# Antibody variants against an Spx/MgsR family transcriptional regulator

The surface this antibody Fv covered was a largely helical patch on an Spx/MgsR family transcriptional regulator from Eubacteriales. It combined aromatic and aliphatic side chains with several acidic ones, and ran into an adjoining loop.

Target sequence: MNIQIFGGGKNFDVKKAERYFKERRIPVQRVDLFEKGLSKGELRAVCRALGSAEALVDTAAKAKETVIWFQHTAEEDREAFLLEHPEILRQPIVRNGAQATVGYQPEVWKNWA

Starting Fv: VH: QVQLQESGPGLVKPSETLSLTCTVSGFSGRIPQLHWVRQAPGKGLEWLGVIFTSGYTSYNTPFTSRLTISVDTSKNQFSLKLSSVTAADTAVYYCARLDLSTRMHWGQGTLVTVSS VL: EIVLTQSPDFQSVTPKEKVTITCRASQSVRSLLHWYQQKPDQSPKLLIKHASTLQSGIPSRFSGSGSGTDFTLTINSLEAEDAATYYCQQGLTWSLTFGQGTKLEIK

A model of the two together, with the target as the first chain:
């Protein structure tokens, strides 16, 4: 397993995800979404695993204008947009190589090898 | 080599409507959105509003009752109308596009003077 | 609304001196802060994107730094052609805001 957890340090579900893997003695790379953030390659891999960039968007984010901005962004530009606007990403983003989830997803994670 | 060029009357009478056009050339793609910004003589930059090629618009709050921004996507041509103008609306008017890195690419600007 | 406050409003500077201009945002814009130079009767010209990335064709005496709310534009060894007004712009929201501007004159 090669687990990365992307999210903000104060997000409750990010803390729950960290605890889930710690309790199972699985090492994780914790990445602050608003400091280092996702690389272009990491974001592409997550979008591929989830099937779209739209799957990563928190439509209830506080930055409502930025969510609308994303919705008016051409499909081919949406990944680049999300690199510039991590504030509308769902949290946590949890990656295991080519696999990824958004939100607290223990039922998915328990089946990861 | 994308060029943005504002055009329209340089003089508008008080209480009338200021009408400008922004034409895009040197680029075969579509511009996803276009912004209008103005600058009164000796003053700073003031954002007026944005239009997306979808037709969606958002205006700066002081202008919501007087400002209309529109687009003709077949011509890559954008328009601004500001009604009921006063001397306070005298400014250089810029159209500009915002790229994915959120930086502005500016037109040359056109001076509009509001005077009797 | 994100308010950008520049300092100073005006500065008269001797050639070859170092100039520092600051921009403070009313809330974090992370690194989505851009710097423009504007000469009389010209449109603004992009100098630096994302707080610190120098644009192609801009002299290396220009540099930028900062993140969050506090940003700095620096001109090392000022030249006469650098007399202009400088603006910061935030790109976090499409409702763009600009600093009030900093006018540099050469003594």
């Amino acid at each position: 397993m090669n687990i990365q957890i992307f999210g903000g340090g104060k997000n409750f579900d990010v803390k729950k995800a960290e605890r889930y893997f710690k309790e199972r003695r699985i090492p994780v790379q914790r990445v602050d979404l608003f400091e280092k953030g996702l690389s272009k390659g990491e974001l592409r891999a997550v979008c591929r695993a989830l099937g779209s960039a739209e799957a990563l968007v928190d439509t209830a984010a506080k930055a409502k204008e930025t969510v609308i901005w994303f919705q008016h962004t051409a499909e081919e530009d949406r990944e680049a947009f999300l690199l510039e606007h991590p504030e509308i990403l769902r949290q946590p983003i949890v990656r295991n190589g080519a696999q990824a989830t958004v939100g607290y997803q223990p039922e998915v994670w328990k089946n990861w090898a | 080599q994308v060029q943005l060029q504002e055009s329209g009357p340089g003089l508008v009478k008080p209480s009338e409507t200021l009408s400008l056009t922004c034409t895009v050339s040197g680029f075969s793609g579509r511009i996803p959105q276009l912004h209008w910004v103005r600058q009164a003589p000796g003053k700073g930059l003031e954002w007026l509003g944005v239009i997306f090629t979808s037709g969606y618009t958002s205006y700066n709050t002081p202008f919501t009752s007087r400002l209309t921004i529109s687009v003709d996507t077949s011509k890559n041509q954008f328009s601004l109308k500001l009604s009921s103008v006063t001397a306070a609306d005298t400014a250089v008017y810029y159209c500009a596009r915002l790229d994915l890195s959120t930086r502005m690419h500016w037109g040359q600007g056109t001076l509009v003077t509001v005077s009797s | 609304e994100i308010v950008l406050t520049q300092s100073p409003d005006f500065q008269s500077v001797t050639p070859k001196e170092k100039v520092t201009i600051t921009c403070r945002a009313s809330q974090s814009v992370r690194s989505l802060l851009h710097w423009y130079q504007q000469k009389p009767d010209q449109s603004p010209k992009l100098l630096i994107k994302h707080a610190s990335t120098l644009q192609s064709g801009i002299p290396s005496r220009f540099s930028g730094s900062g993140s969050g709310t506090d940003f700095t534009l620096t001109i090392n060894s000022l030249e006469a052609e650098d007399a202009a007004t400088y603006y910061c712009q935030q790109g976090l929201t499409w409702s763009l805001t600009f600093g009030q501007g900093t006018k540099l004159e050469i003594k």

Every structure and binding outcome described here was computed, not measured. Numbering is sequential along each chain rather than by an antibody scheme. Binder residues carry H: (heavy) or L: (light), and target residues have no prefix.

In the starting model, H:Phe52, H:Tyr56 and L:Trp94 covered the helical target residues Ile68, Trp69 and His72, while L:Arg30 and L:His50 met the acidic stretch around Glu84 and Glu87. Each mutant was built on and compared with the incumbent, the best design up to that point.

## H:Q33M

H:Q33M, in CDR-H1, seemed to enhance predicted affinity. The glutamine had only grazed Trp69, whereas methionine packed against it. H:Leu100 also gained contact with Phe81, while L:Trp94 lost a backbone hydrogen bond to Glu65. A flexible, nonpolar thioether probably suited the indole ring better than an amide did. This mutant became the incumbent.

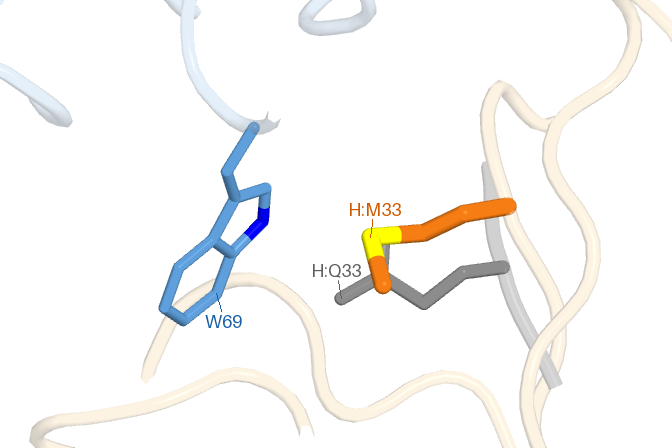
H:Q33M beside Trp69, with the old side chain in gray, the new one in orange and the target residue in blue. Dashes in these pictures mark polar contacts in a single prediction; the description keeps to bonds found in a majority of the models.

## L:R30H + L:T93V

For the binder carrying L:R30H + L:T93V, in CDR-L1 and CDR-L3, predicted association was strongly disfavored relative to the incumbent. L:Arg30 had formed a salt bridge with Glu87 and a hydrogen bond to the Glu84 backbone. Histidine made neither and lay against Phe34 instead. L:Thr93 had brushed Trp69, while valine rested on Glu65. L:Ser95 gained hydrogen bonds to Glu65, and H:Leu100 left Phe81.

Losing the long, charged arginine was the likeliest cost, although the paired swaps could not be separated. Neither was kept.

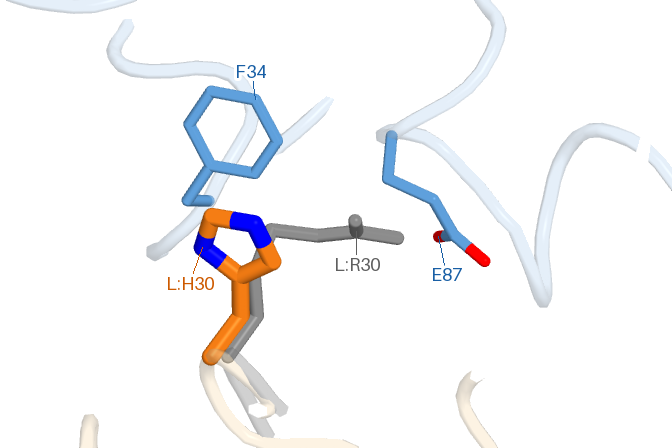
L:R30H with target Phe34 and Glu87, the old binder overlaid on the new pose.

## H:R103K + L:H50Q

The next mutant carried H:R103K + L:H50Q, in CDR-H3 and CDR-L2, and its computed binding was far weaker than the incumbent's. H:Arg103 had formed a salt bridge with Asp77, but lysine found no stable partner. Glutamine preserved the hydrogen bond that L:His50 made to Glu84, without the ring's packing, and H:Leu100 lost Phe81.

Retaining a charge or a hydrogen bond was apparently not enough, perhaps because the flat guanidinium and imidazole groups also supplied shape. Either swap could have been responsible, and both were dropped.

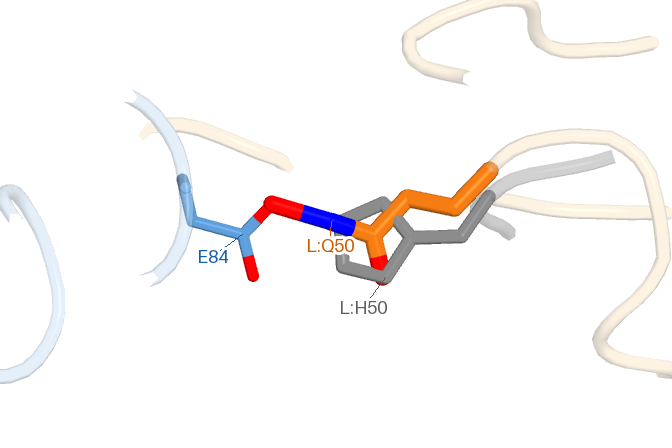
L:H50Q beside target Glu84.

## H:G29S

The modelled grip of the H:G29S mutant loosened. Neither glycine nor serine at this CDR-H1 position held any lasting contact with the target, yet packing was lost between H:Leu100 and Phe81 and between L:His50 and Glu84. Local contacts did not explain the result. Glycine may have allowed a loop conformation less accessible to serine, and it was retained.

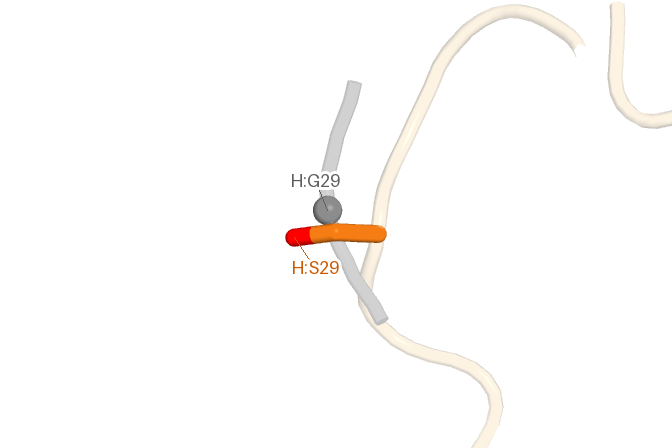
H:G29S, with the old binder overlaid on the new pose and no target residue near enough to draw.

## H:R30Q

With H:R30Q, also in CDR-H1, the binder was expected to bind about as tightly as before. Neither side chain engaged the target consistently, and contacts elsewhere were unchanged. Even against an acidic patch, a positive charge without a partner appeared to add little. The incumbent stood.

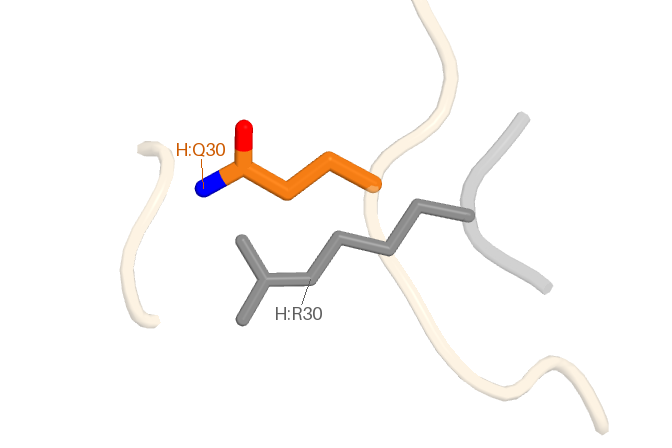
H:R30Q, with no target residue close enough to show.

## H:F52Q

H:F52Q, in CDR-H2, seemed to diminish predicted affinity sharply. Phenylalanine had lain against both Trp69 and His72, and glutamine kept only His72. Placing a polar amide beside these rings plausibly cost it its hydration without supplying a hydrogen bond to the target in return. The swap was discarded.

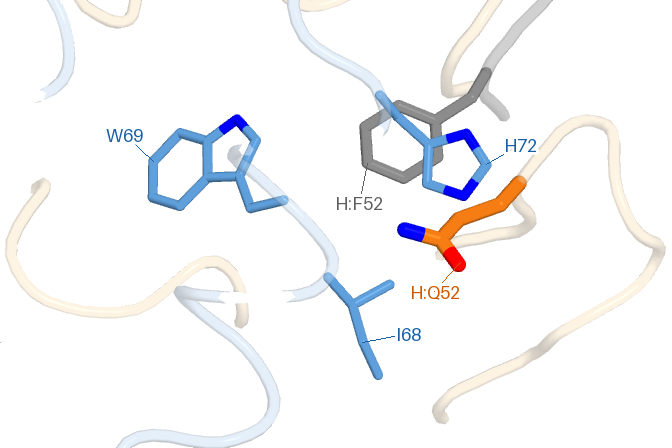
H:F52Q among target Ile68, Trp69 and His72.

## H:F52I

For the binder carrying H:F52I, at the same position, computed association was favored over the incumbent. Isoleucine also kept His72 and gave up Trp69. Around it, H:Pro32 settled against His72 and H:Tyr56 gained a hydrogen bond to Glu65, while H:Ser54 lost its hydrogen bond to His72.

Since both replacements lost Trp69, that loss alone could not explain the glutamine result. The position more likely needed nonpolar character, with an aromatic ring being optional. This mutant became the incumbent, carrying H:Q33M with it.

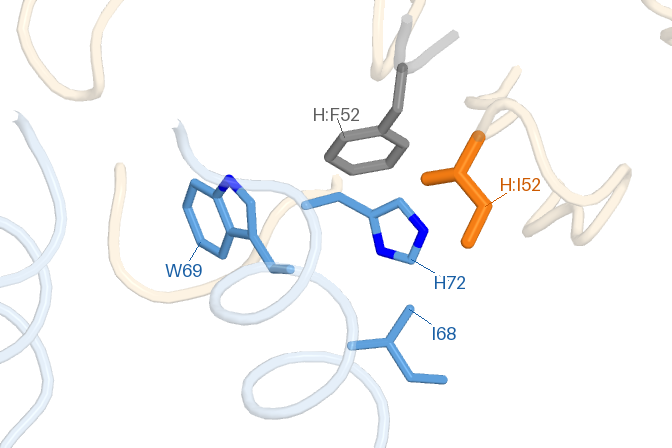
H:F52I among target Ile68, Trp69 and His72.

## L:G91S + L:L92Y

The CDR-L3 pair L:G91S + L:L92Y came next, and its predicted binding was roughly on par with the incumbent's. Serine, like glycine, only skimmed Trp69. L:Leu92 had made glancing contact with Thr66, Trp69, His85 and Glu87, whereas tyrosine packed against His85 and hydrogen-bonded to Glu87. L:Arg30 added packing and a salt bridge with Glu84, plus a hydrogen bond to the Leu83 backbone.

In exchange, H:Pro32 left His72, H:Leu98 left Trp69, and L:His50 lost its hydrogen bond to Glu84. Gains and losses apparently cancelled, and neither swap went forward.

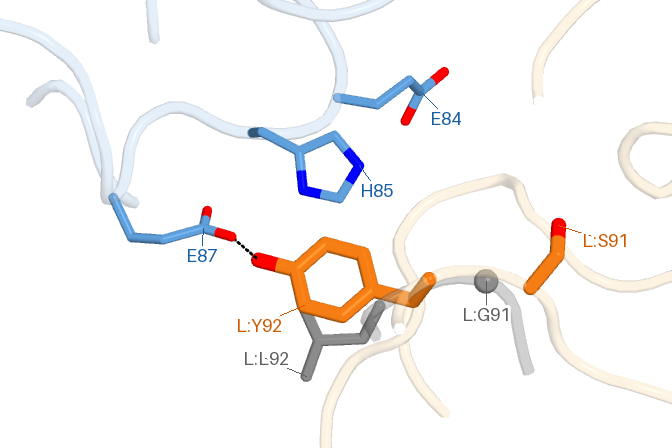
L:G91S + L:L92Y near target Glu84, His85 and Glu87.

## H:L100F + L:L32H

The modelled grip of the H:L100F + L:L32H mutant loosened greatly. In CDR-H3, phenylalanine kept the leucine's contact with Asp77 and added Ala80. In CDR-L1, histidine still lay against Glu84 and added a hydrogen bond to its backbone.

The losses fell elsewhere: H:Pro32 on His72, the H:Tyr56 hydrogen bond to Glu65, and the packing of L:His50 on Glu84. One or both rigid rings may have shifted the Fv, so that local gains came at the expense of the wider fit. Both leucines stayed.

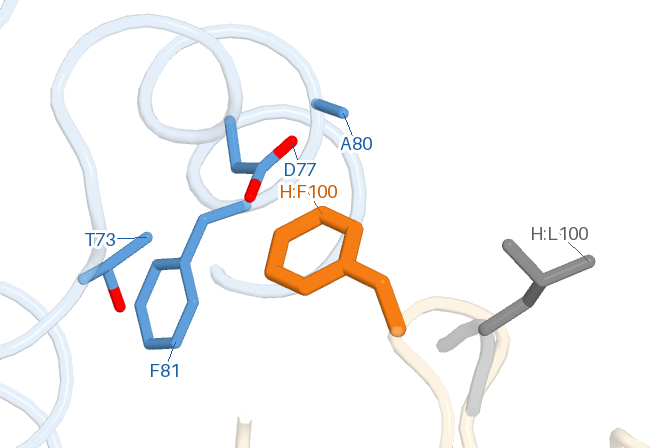
H:L100F with target Thr73, Asp77, Ala80 and Phe81, the old binder overlaid on the new pose.

## L:W94R

With L:W94R, in CDR-L3, the binder was expected to bind far less tightly. Tryptophan had spread across Glu65, Ile68 and Trp69 while hydrogen-bonding to Glu65. The arginine mutant could not be placed reliably on the target, so its contacts were unknown. A positive charge near a glutamate was probably no substitute for the indole's broad nonpolar face. The incumbent was unchanged.

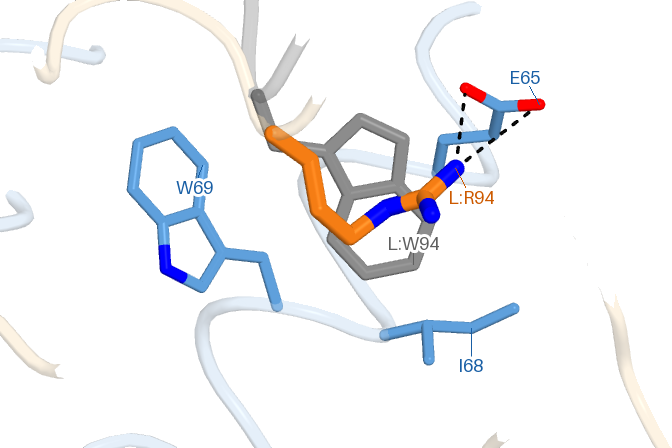
L:W94R with target Glu65, Ile68 and Trp69.

## L:G91Y

L:G91Y, in CDR-L3, seemed to diminish computed affinity. Glycine had sat at the fringe of Trp69 and His85. Tyrosine reached Glu84, but L:His50 lost its hydrogen bond to that residue and H:Pro32 came off His72. The bulky ring may have disturbed the arrangement around Glu84 without offering enough in return. It was not kept.

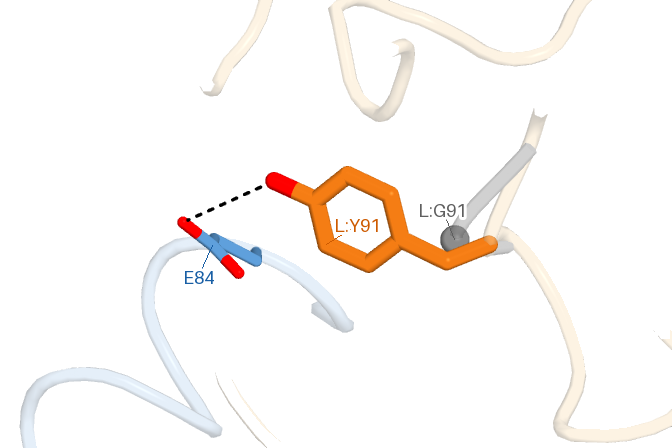
L:G91Y beside target Glu84.

## L:S31N + L:G91D

For the binder carrying L:S31N + L:G91D, in CDR-L1 and CDR-L3, predicted association was favored over the incumbent. Asparagine, like the serine before it, had no persistent target contact, and aspartate touched Trp69 and His85 as faintly as glycine had. Elsewhere, H:Leu100 gained Ala80 and H:Arg103 formed a salt bridge with Glu84, while H:Pro32 stopped packing against His72 and L:His50 against Glu84.

The swapped residues' own contacts did not explain the gain, which may have come from a change in how the loops sat. Neither swap could be credited alone, and both entered the new incumbent.

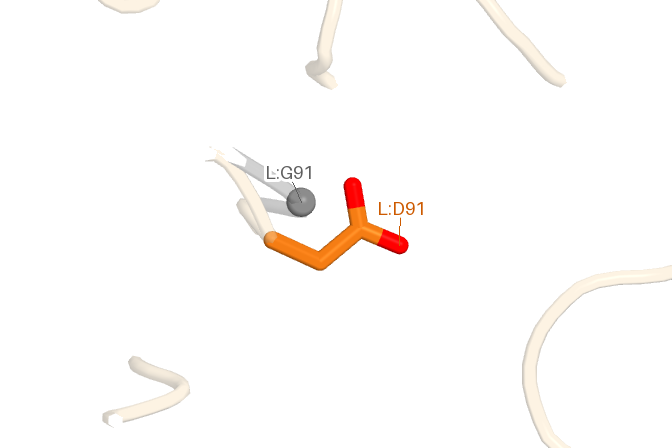
L:G91D, with no target residue near enough to draw.

## L:R30M

L:R30M, in CDR-L1, was assessed next, and its modelled binding was far weaker than the incumbent's. Arginine had held Glu87 and the Glu84 backbone, and the methionine mutant yielded no trustworthy arrangement of the complex. Methionine is long but has neither a charge nor a side-chain hydrogen-bond donor. Together with the earlier histidine mutant, this suggested that arginine's polar tip mattered here. Arginine stayed.

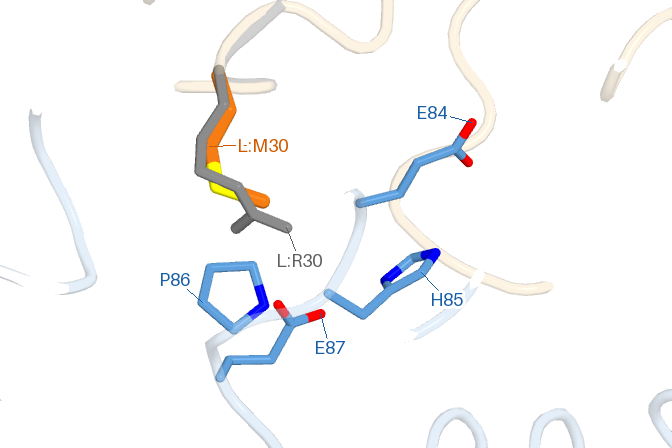
L:R30M with target Glu84, His85, Pro86 and Glu87, the mutant overlaid on the earlier design's pose.

## H:Y56K

The predicted grip of the H:Y56K mutant loosened severely. This CDR-H2 tyrosine had hydrogen-bonded to Glu65. Lysine could in principle have paired with that acid, but the mutant's position on the target was too uncertain to assign contacts. The rigid ring probably positioned its hydroxyl and covered the surface in a way a flexible cation could not. The swap was dropped.

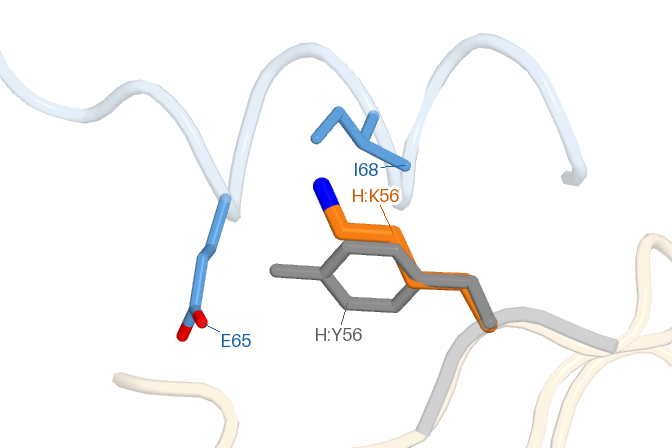
H:Y56K with target Glu65 and Ile68, the mutant overlaid on the earlier design's pose.

## H:S54A

With H:S54A, in CDR-H2, the binder was expected to bind about as tightly as the incumbent. Serine by then only brushed His72, and alanine packed against it. H:Leu100 gained Asp77, while H:Tyr56 lost its hydrogen bond to Glu65. The serine hydroxyl appeared dispensable, but removing it brought no clear benefit, so the incumbent stood.

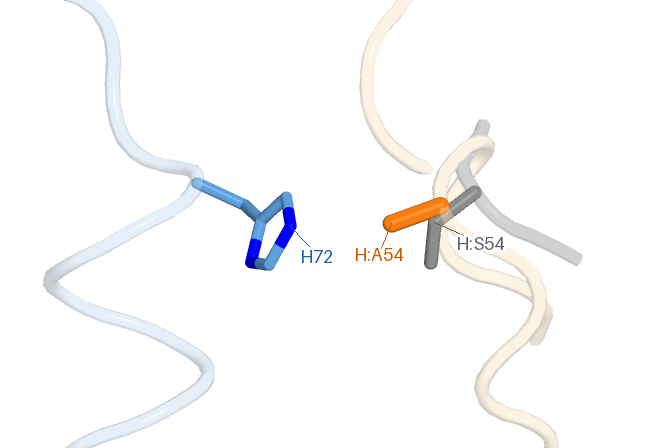
H:S54A beside target His72.

## H:Q33M + H:F52I + L:S31N + L:G91D

The best design overall combined H:Q33M + H:F52I + L:S31N + L:G91D. It was predicted to bind far better than the starting Fv, and its interface was modelled with confidence.

Final Fv: VH: QVQLQESGPGLVKPSETLSLTCTVSGFSGRIPMLHWVRQAPGKGLEWLGVIITSGYTSYNTPFTSRLTISVDTSKNQFSLKLSSVTAADTAVYYCARLDLSTRMHWGQGTLVTVSS VL: EIVLTQSPDFQSVTPKEKVTITCRASQSVRNLLHWYQQKPDQSPKLLIKHASTLQSGIPSRFSGSGSGTDFTLTINSLEAEDAATYYCQQDLTWSLTFGQGTKLEIK

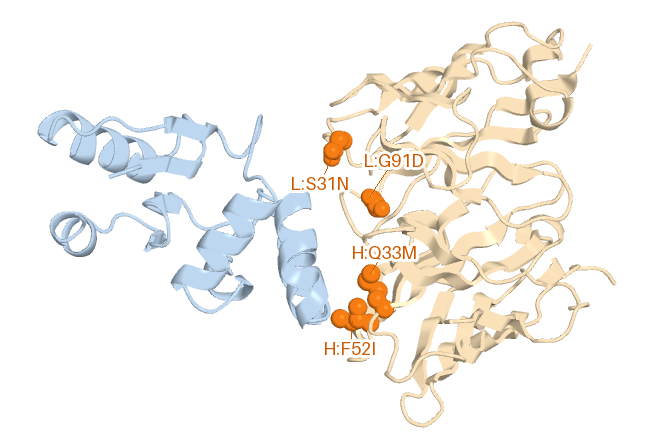
The whole final complex, with the target in pale blue, the binder in pale orange and side chains that differ from the start as orange spheres.

## What the predictions favored

Over the target's helices, the predictions favored nonpolar side chains of moderate size: H:Met33 and H:Leu98 on Trp69, H:Ile52 on His72, and H:Leu100 on Ala80 and Phe81. At Glu65 they favored aromatic hydrogen-bond donors, namely H:Tyr56 and L:Trp94, the latter also covering Ile68 and Trp69. The acidic stretch was best served by arginines with definite partners, L:Arg30 for Glu87 and H:Arg103 for Glu84, with L:His50 hydrogen-bonding to Glu84 and L:Leu32 resting against it.

The models argued against trading the aromatics at Glu65 for cations, replacing L:Arg30, putting an amide at H:52, or placing serine at H:29 or tyrosine at L:91. H:R103K + L:H50Q and H:L100F + L:L32H were disfavored, and L:S31N + L:G91D was favored, each judged only as a pair. H:Arg30 and H:Ser54 tolerated the swaps tried. New contacts at a swapped residue often came with losses elsewhere, so the fit of the whole interface was a better guide to predicted binding than any local gain.